Designing a minibinder against ribosome-binding factor A

The surface in question belongs to bacterial ribosome-binding factor A, where the binder covers a patch of strands and loops bordered by helices. The binder is a 63-residue protein with three helices. Every complex described here is a computed model, and every binding outcome is a prediction with no measurement behind it.

Target: MSLKQERLASLIQKYISDIIQFELKNKSIGIVTVTRVRVSDDNSWAKVYISFLAGNKQEKLEILERSKGFIRSSLAKRLTIRRSPDIVFEIDNSFEEGQYISNLIKDTNKED

Starting binder: SPFLMAFMLAQRYRYIPNPAFKREAKRLLRMFDRARTLGEKRRIGKRIRKLLLKIEAEMIASQ

Here is the predicted structure of the unmutated complex.
């Protein structure tokens, strides 16, 4: 991904996390974590990798899929670009990035 | 995995409304970052998971 696409992926990760946390009405989904985002070469779609803390992963994925239109619409309003990417959700089975975690922990210190 | 647990808590940190949980989250994340062995990270990861489950329960109950 280019530097511009990395910035877009970071924004999508942040905005999708906010939308799922604050705008979805179905609270039974529990904690949903966006672990990373990849944007296609032409920015036409974004693959959003997710993890769930507990429960039936496929059942919770279906809840997200039923809300995909709402999530995409809310993302489009936040991105303020001519065409927002389509969203593809995928369960993250292979999370292993220690460097990435250290950066996030440092960000929690900035919040205080 | 303890790494996934730490990542979940770190990403969620700014959204934790309960101040006691938020203080514990910061403590656990700092301990996780400083731990030097996988065994230490695993022990901290178990504590992180327990905290995340409490956060999730509060989230579901609060509407």
């Amino acid at each position: 991904m280019s530097l511009k696409q990395e910035r877009l992926a970071s924004l999508i990760q942040k905005y999708i996390s906010d939308i799922i946390q604050f705008e979805l009405k179905n609270k039974s989904i529990g904690i949903v974590t966006v672990t990373r985002v990849r944007v296609s070469d032409d920015n036409s779609w974004a693959k959003v990798y997710i993890s769930f803390l507990a429960g039936n992963k496929q059942e919770k994925l279906e809840i997200l899929e039923r809300s995909k239109g709402f999530i995409r619409s809310s993302l489009a309003k936040r991105l303020t670009i001519r065409r927002s990417p389509d969203i593809v959700f995928e369960i993250d089975n292979s999370f292993e990035e220690g460097q990435y975690i250290s950066n996030l922990i440092k960000d929690t210190n900035k919040e205080d | 995995s303890p790494f996934l647990m730490a990542f979940m808590l770190a990403q969620r940190y700014r959204y934790i409304p309960n101040p006691a949980f938020k203080r514990e989250a910061k403590r656990l994340l700092r301990m996780f970052d400083r731990a030097r062995t996988l065994g230490e990270k695993r022990r901290i990861g178990k504590r992180i998971r327990k905290l995340l489950l409490k956060i999730e329960a509060e989230m579901i109950a609060s509407q």

Each variant mutates the running best, which at first is the starting binder.

Binder Ala10, in the first helix, rests against target Leu104. How does Ala10Arg change binding?

Prediction: It boosts binding, and this variant becomes the running best. The arginine has no steady partner, but binder Arg14 gains a salt bridge to target Asp18 and binder Ile55 meets target Ile31, while binder Leu4 and Phe7 lose some packing. The benefit may be indirect.

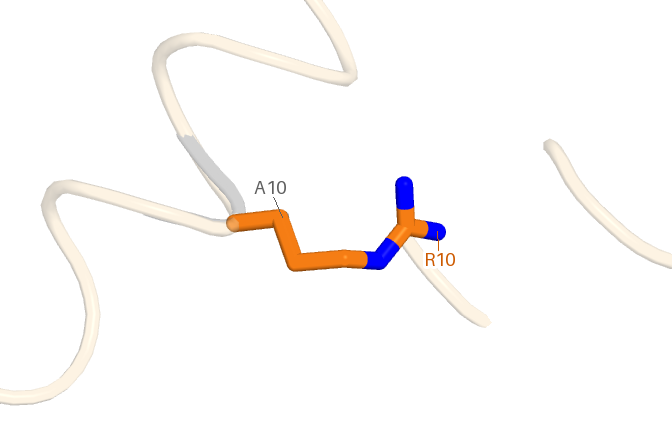
Ala10Arg with the old binder laid onto the new pose, the old side chain gray and the new orange; target residues, blue in close-ups, are too distant to draw here. Here and below, any dashes link polar atoms that lie close in one sampled model; the text goes by what most predictions agree on, which may be fewer bonds.

Binder Glu56, in the third helix, lies against target Gly30, Ile31 and Leu53, hydrogen-bonds to the Ile31 backbone and pairs with target Lys60. Is Glu56Lys deleterious?

Prediction: Yes, severely. The binder finds no reliable placement. Lysine probably repels target Lys60, and its side chain cannot accept a hydrogen bond as glutamate can.

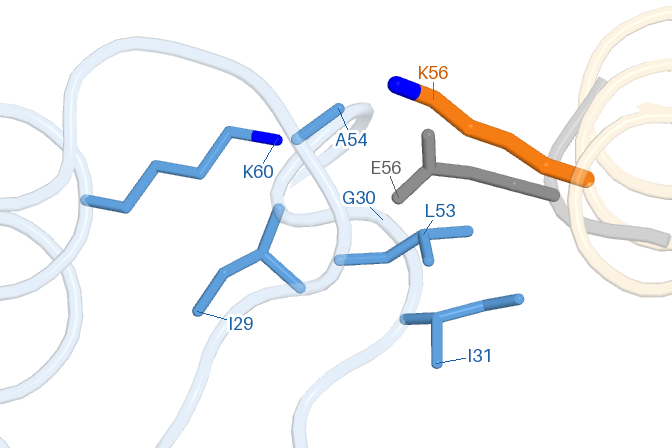
Glu56Lys with target Gly30, Ile31, Leu53 and Lys60.

Binder Ser1, at the chain's tip, grazes target Phe95 and Gln99. Does Ser1Thr give tighter, looser or the same binding?

Prediction: About the same, so the running best stands. Threonine hydrogen-bonds to the backbone of target Phe95 and touches Phe95 and Glu96, while binder Ile55 leaves target Ile31. Contacts at a mobile end may be worth little.

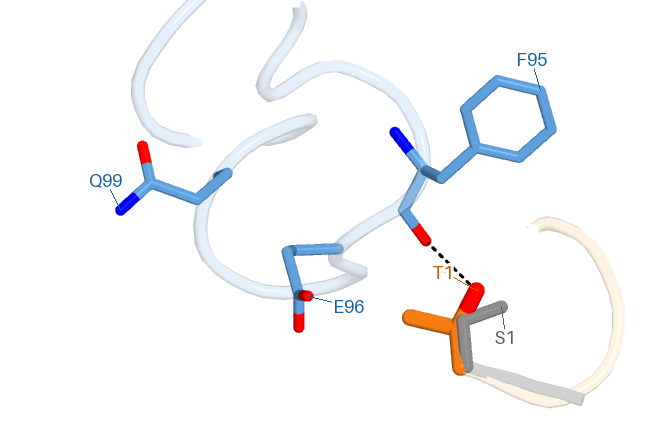
Ser1Thr with target Phe95, Glu96 and Gln99.

In the first helix, binder Phe7 covers target Thr33, Thr35 and Phe95, and binder Met8 covers target Thr33, Ser51, Phe52 and Leu53. In the third, binder Arg49 hydrogen-bonds to the backbone of target Leu53. What does Phe7Gln + Met8Asp + Arg49Trp do to binding?

Prediction: It erodes binding sharply, leaving no dependable model of the complex. Burying polar or charged groups in place of two hydrophobic side chains is plausibly costly, though no single mutation can be blamed.

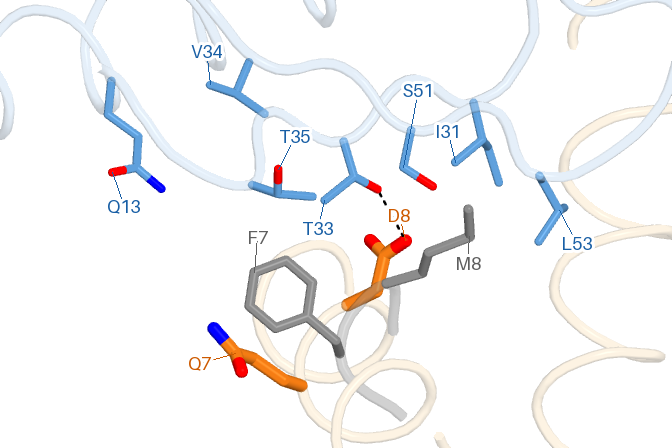
Phe7Gln + Met8Asp with target Thr33, Thr35, Ser51 and Leu53.

Binder Leu4, early in the first helix, leans on target Phe95. Does Leu4Tyr harm binding?

Prediction: No, it is roughly neutral and is not kept. Tyrosine hydrogen-bonds to target Ser51 and touches Ser51, Phe95 and Glu96, but binder Met5, Phe7 and Met8 lose some packing. The gains and losses may cancel.

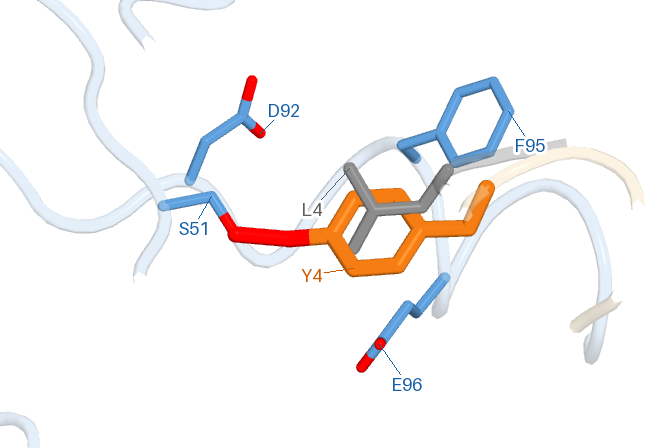
Leu4Tyr with target Ser51, Phe95 and Glu96.

Return to binder Arg49 and its hydrogen bond to the backbone of target Leu53. What is the verdict on Arg49Leu: tighter, looser or the same?

Prediction: Much the same, and arginine stays. Leucine only brushes target Leu53, and binder Met5 loses contact with that residue. The hydrogen bond appears dispensable.

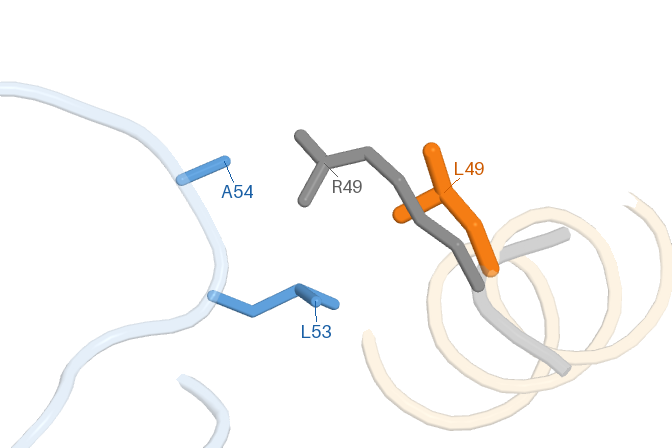
Arg49Leu with target Leu53 and Ala54.

Binder Leu4 touches target Phe95, and binder Met59, late in the third helix, sits on target Gly30. How does Leu4Val + Met59Asp affect binding?

Prediction: It weakens binding greatly. Valine still reaches target Phe95, but aspartate merely skims target Lys27, the binder shifts, and its Met8 leaves target Phe52. A short, charged side chain may cover this loop poorly, although valine could share the blame.

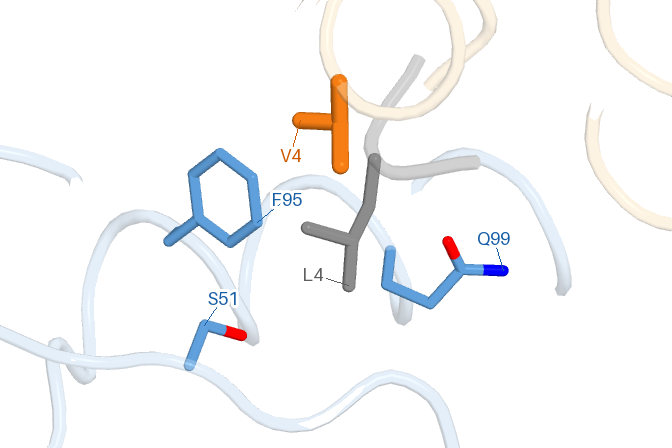
Leu4Val with target Ser51, Phe95 and Gln99.

Near the binder's end, Ile60 grazes target Lys27 and Ser28, while binder Gln63 lies against that lysine and hydrogen-bonds to its backbone. Is Ile60Trp + Gln63Glu deleterious?

Prediction: Yes, strongly. Both new residues touch target Lys27, but the backbone bond disappears, binder Arg14 loses its salt bridge to target Asp18, and binder Met59 leaves target Gly30. The pair may disturb how the whole binder sits.

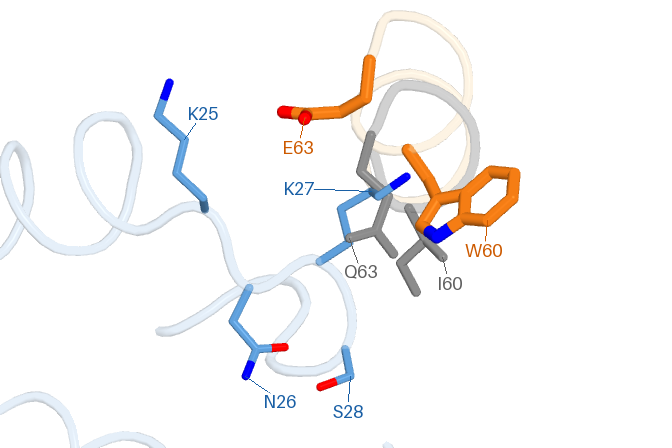
Ile60Trp + Gln63Glu with target Lys25, Asn26, Lys27 and Ser28.

In the first helix, binder Arg12 hydrogen-bonds to target Gln21 and touches Ile31, and binder Arg14 pairs with target Asp18. Binder Met59 covers target Gly30. Is binding tighter, looser or the same with Arg12Val + Arg14His + Met59Asn?

Prediction: Far looser. Valine hardly reaches the old partners, histidine and asparagine make no lasting contact, and binder Phe7 leaves target Phe95. The shorter side chains probably give up too much together.

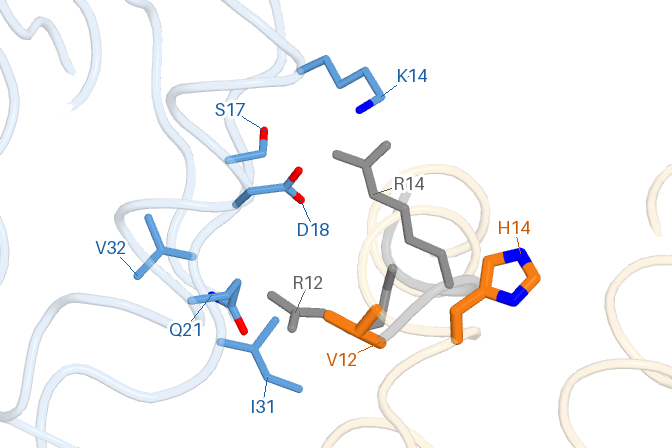
Arg12Val + Arg14His with target Asp18, Gln21 and Ile31.

Binder Phe3, in the first helix, touches target Phe95, and binder Arg12 engages target Gln21 and Ile31. Binder Ile44, in the third helix, has no steady target partner. How does Phe3Tyr + Arg12Gln + Ile44Val change binding?

Prediction: It boosts binding, and all three join Ala10Arg in the running best. Tyrosine and glutamine keep their predecessors' contacts, and valine stays off the target, so the contacts do not explain the gain.

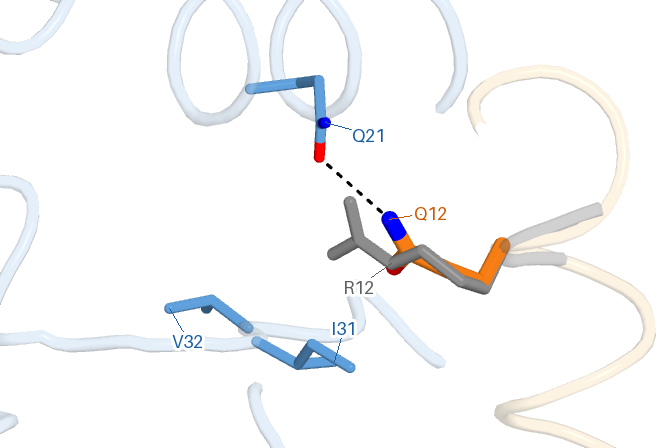
Arg12Gln with target Gln21, Ile31 and Val32.

Binder Tyr15, in the first helix, hydrogen-bonds to target Asp18 and lies against Gln21 and Phe22. The binder's Leu53 meets the target's own Leu53, and binder Glu56 holds the target loop at Gly30 and Ile31. Does Tyr15Ser + Leu53Val + Glu56Trp hurt binding?

Prediction: Yes, badly, and no trustworthy arrangement emerges. Losing binder Glu56 is a reasonable suspect given Glu56Lys, but the other two side chains also shrink.

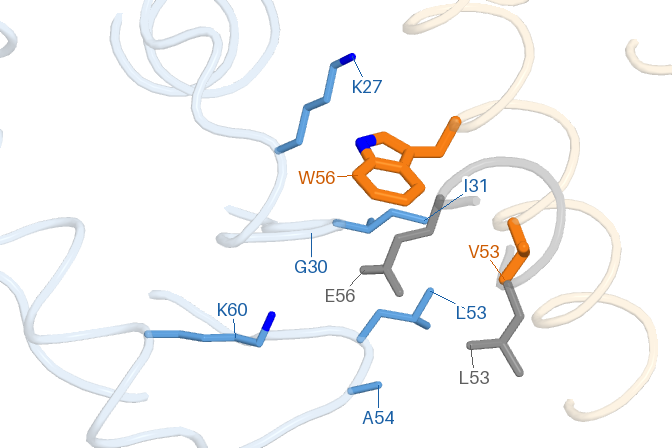
Leu53Val + Glu56Trp with target Gly30, Ile31, Leu53 and Lys60.

Binder Asp33, in the second helix, has no steady target contact, while binder Met59 rests on target Gly30 and Ile31. Does Asp33Pro + Met59Tyr make binding tighter, looser or the same?

Prediction: Tighter, and both enter the running best. Tyrosine lies against target Lys27 and Gly30 and hydrogen-bonds to the backbone of target Gln21. Binder Tyr3 moves from target Phe95 to Glu97, and binder Ala6 and Phe7 reach target Tyr100 and Asn103, respectively. A ring with a polar tip plausibly suits the loop, though proline, still off the target, might help by reshaping the binder.

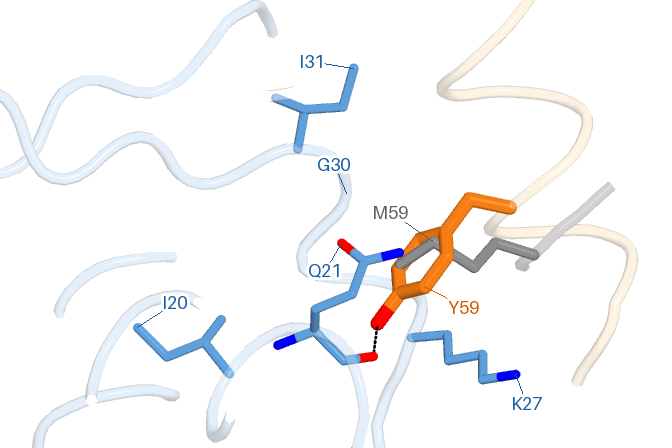
Met59Tyr with target Gln21, Lys27, Gly30 and Ile31.

Binder Gln12 now touches only target Ile31. What does the reversal Gln12Arg do to binding?

Prediction: It erodes binding. Arginine keeps that contact and adds a hydrogen bond to target Gln21, but binder Gln11 loses target Thr33. Glutamine is favored over arginine here, perhaps because the new bond does not repay the lost packing.

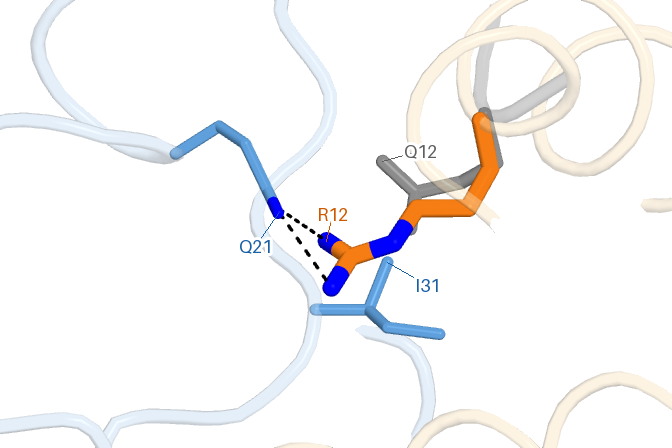
Gln12Arg with target Gln21 and Ile31.

By now binder Arg10 touches target Leu104 and forms a salt bridge with target Asp107, while binder Tyr59 spans target Gln21, Lys27 and Gly30. Is Arg10Ala + Tyr59Met deleterious?

Prediction: Yes. Alanine retains target Leu104 and methionine covers target Gly30 and Ile31, but the salt bridge and the tyrosine's hydrogen bond vanish, and binder Ile60 and Ser62 lose loop contacts. These losses probably outweigh a new bond from binder Gln11 to the backbone of target Val34, though the two mutations' effects cannot be separated.

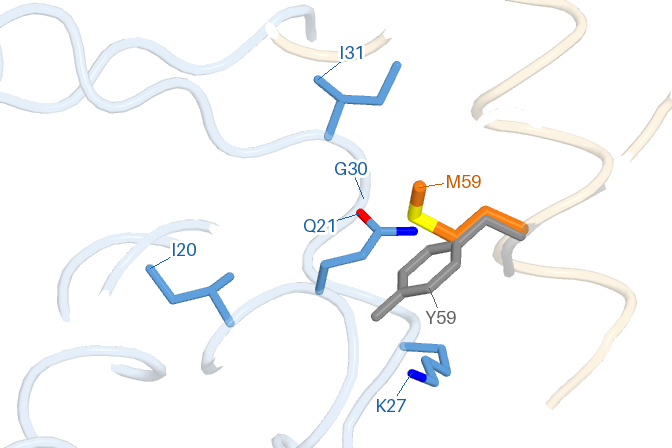
Tyr59Met with target Gln21, Lys27, Gly30 and Ile31.

Binder Tyr3 lies on target Glu97 and Tyr100, and binder Ile55, in the third helix, on target Ile31. What is the verdict on Tyr3Asn + Ile55Phe: tighter, looser or the same?

Prediction: About the same, so neither is kept. Asparagine meets target Phe95 and phenylalanine keeps target Ile31. Binder Gln12 gains hydrogen bonds to target Thr33 and the Val32 backbone, possibly offsetting packing lost by binder Leu4, Ala6 and Phe7.

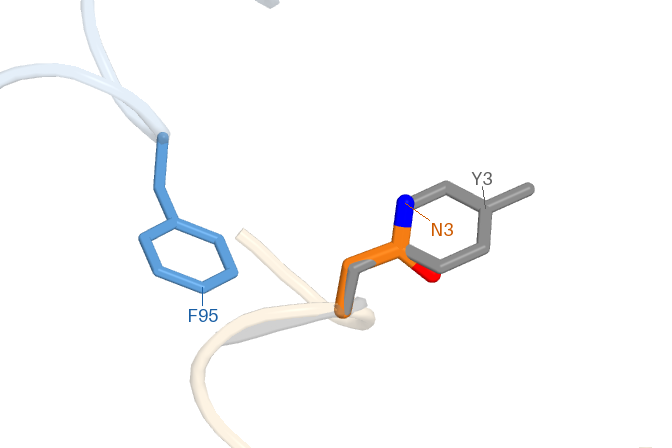
Tyr3Asn with target Phe95, the old binder laid onto the new pose.

Binder Leu4 touches target Ser51 and Phe95, and binder Gln63 still holds target Lys27. Does Leu4Phe + Gln63Glu harm binding?

Prediction: Yes. Phenylalanine adds target Thr35, and glutamate adds target Asn26 and a bond to the Ser28 backbone, yet the binder's first helix loses its contacts with target Tyr100 and Asn103. That loss may dominate. Both variants containing Gln63Glu fare worse, but neither isolates it.

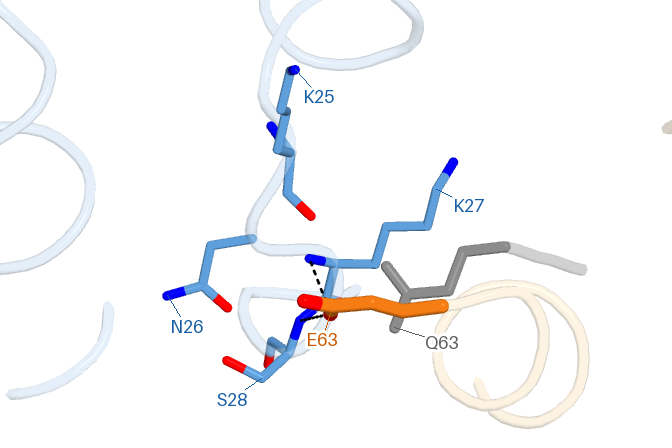
Gln63Glu with target Lys25, Asn26, Lys27 and Ser28.

Binder Gln12 touches target Ile31, while binder Tyr15 hydrogen-bonds to target Asp18 and covers Gln21 and Phe22. How does Gln12Trp + Tyr15Asn change binding?

Prediction: It leaves binding about as it is, and the running best stands. Tryptophan spreads over target Gln21, Phe22 and Ile31, asparagine keeps only Phe22, and binder Arg14 loses its salt bridge to target Asp18. The new ring may compensate for the one removed.

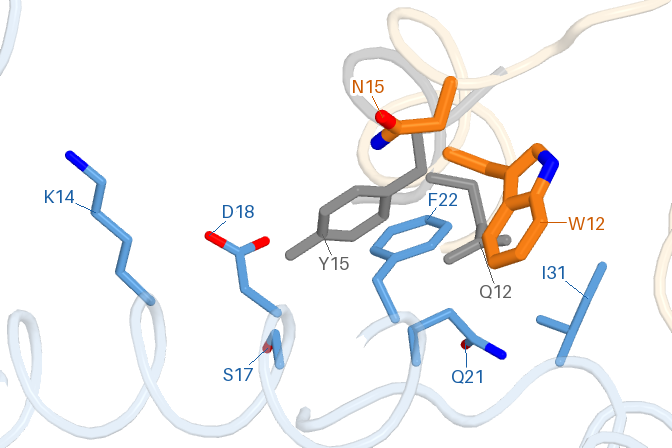
Gln12Trp + Tyr15Asn with target Asp18, Gln21, Phe22 and Ile31.

The best design overall carries Phe3Tyr + Ala10Arg + Arg12Gln + Asp33Pro + Ile44Val + Met59Tyr. Its interface is modelled with confidence, and it is predicted to bind far better than the start.

Final binder: SPYLMAFMLRQQYRYIPNPAFKREAKRLLRMFPRARTLGEKRRVGKRIRKLLLKIEAEYIASQ

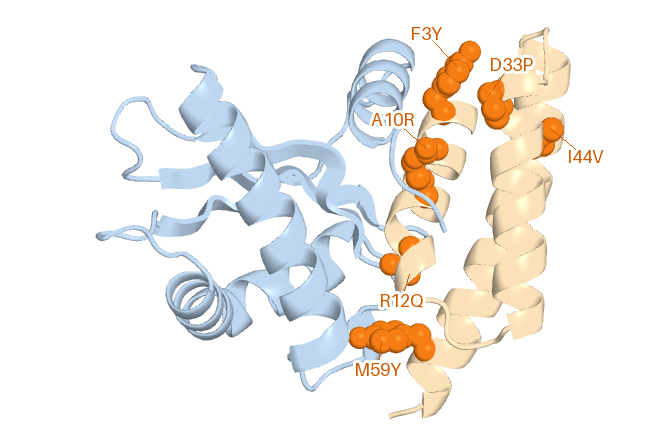
The final complex, with the target pale blue, the binder pale orange and side chains that differ from the start as orange spheres.

What, then, does this target want? The predictions favor hydrophobic side chains at binder positions 7 and 8, over target Thr33, Thr35 and Ser51 through Leu53, and tyrosine at binder position 59, against the loop at target Lys27 and Gly30. Both preferences rest on combined mutations. Single mutations support glutamate at binder position 56, facing target Lys60 and the Ile31 backbone, arginine over alanine at 10, near target Asp107, and glutamine over arginine at 12. An aromatic ring over target Gln21 and Phe22 also seems welcome, whether from binder position 15 or 12.

The predictions tolerate the single mutations tried at binder positions 1, 4 and 49 without rewarding them, so added contacts alone are a poor guide. They argue against reversing the charge at 56, and against combinations that make 7 and 8 polar, put a short polar side chain at 59 or place glutamate at 63.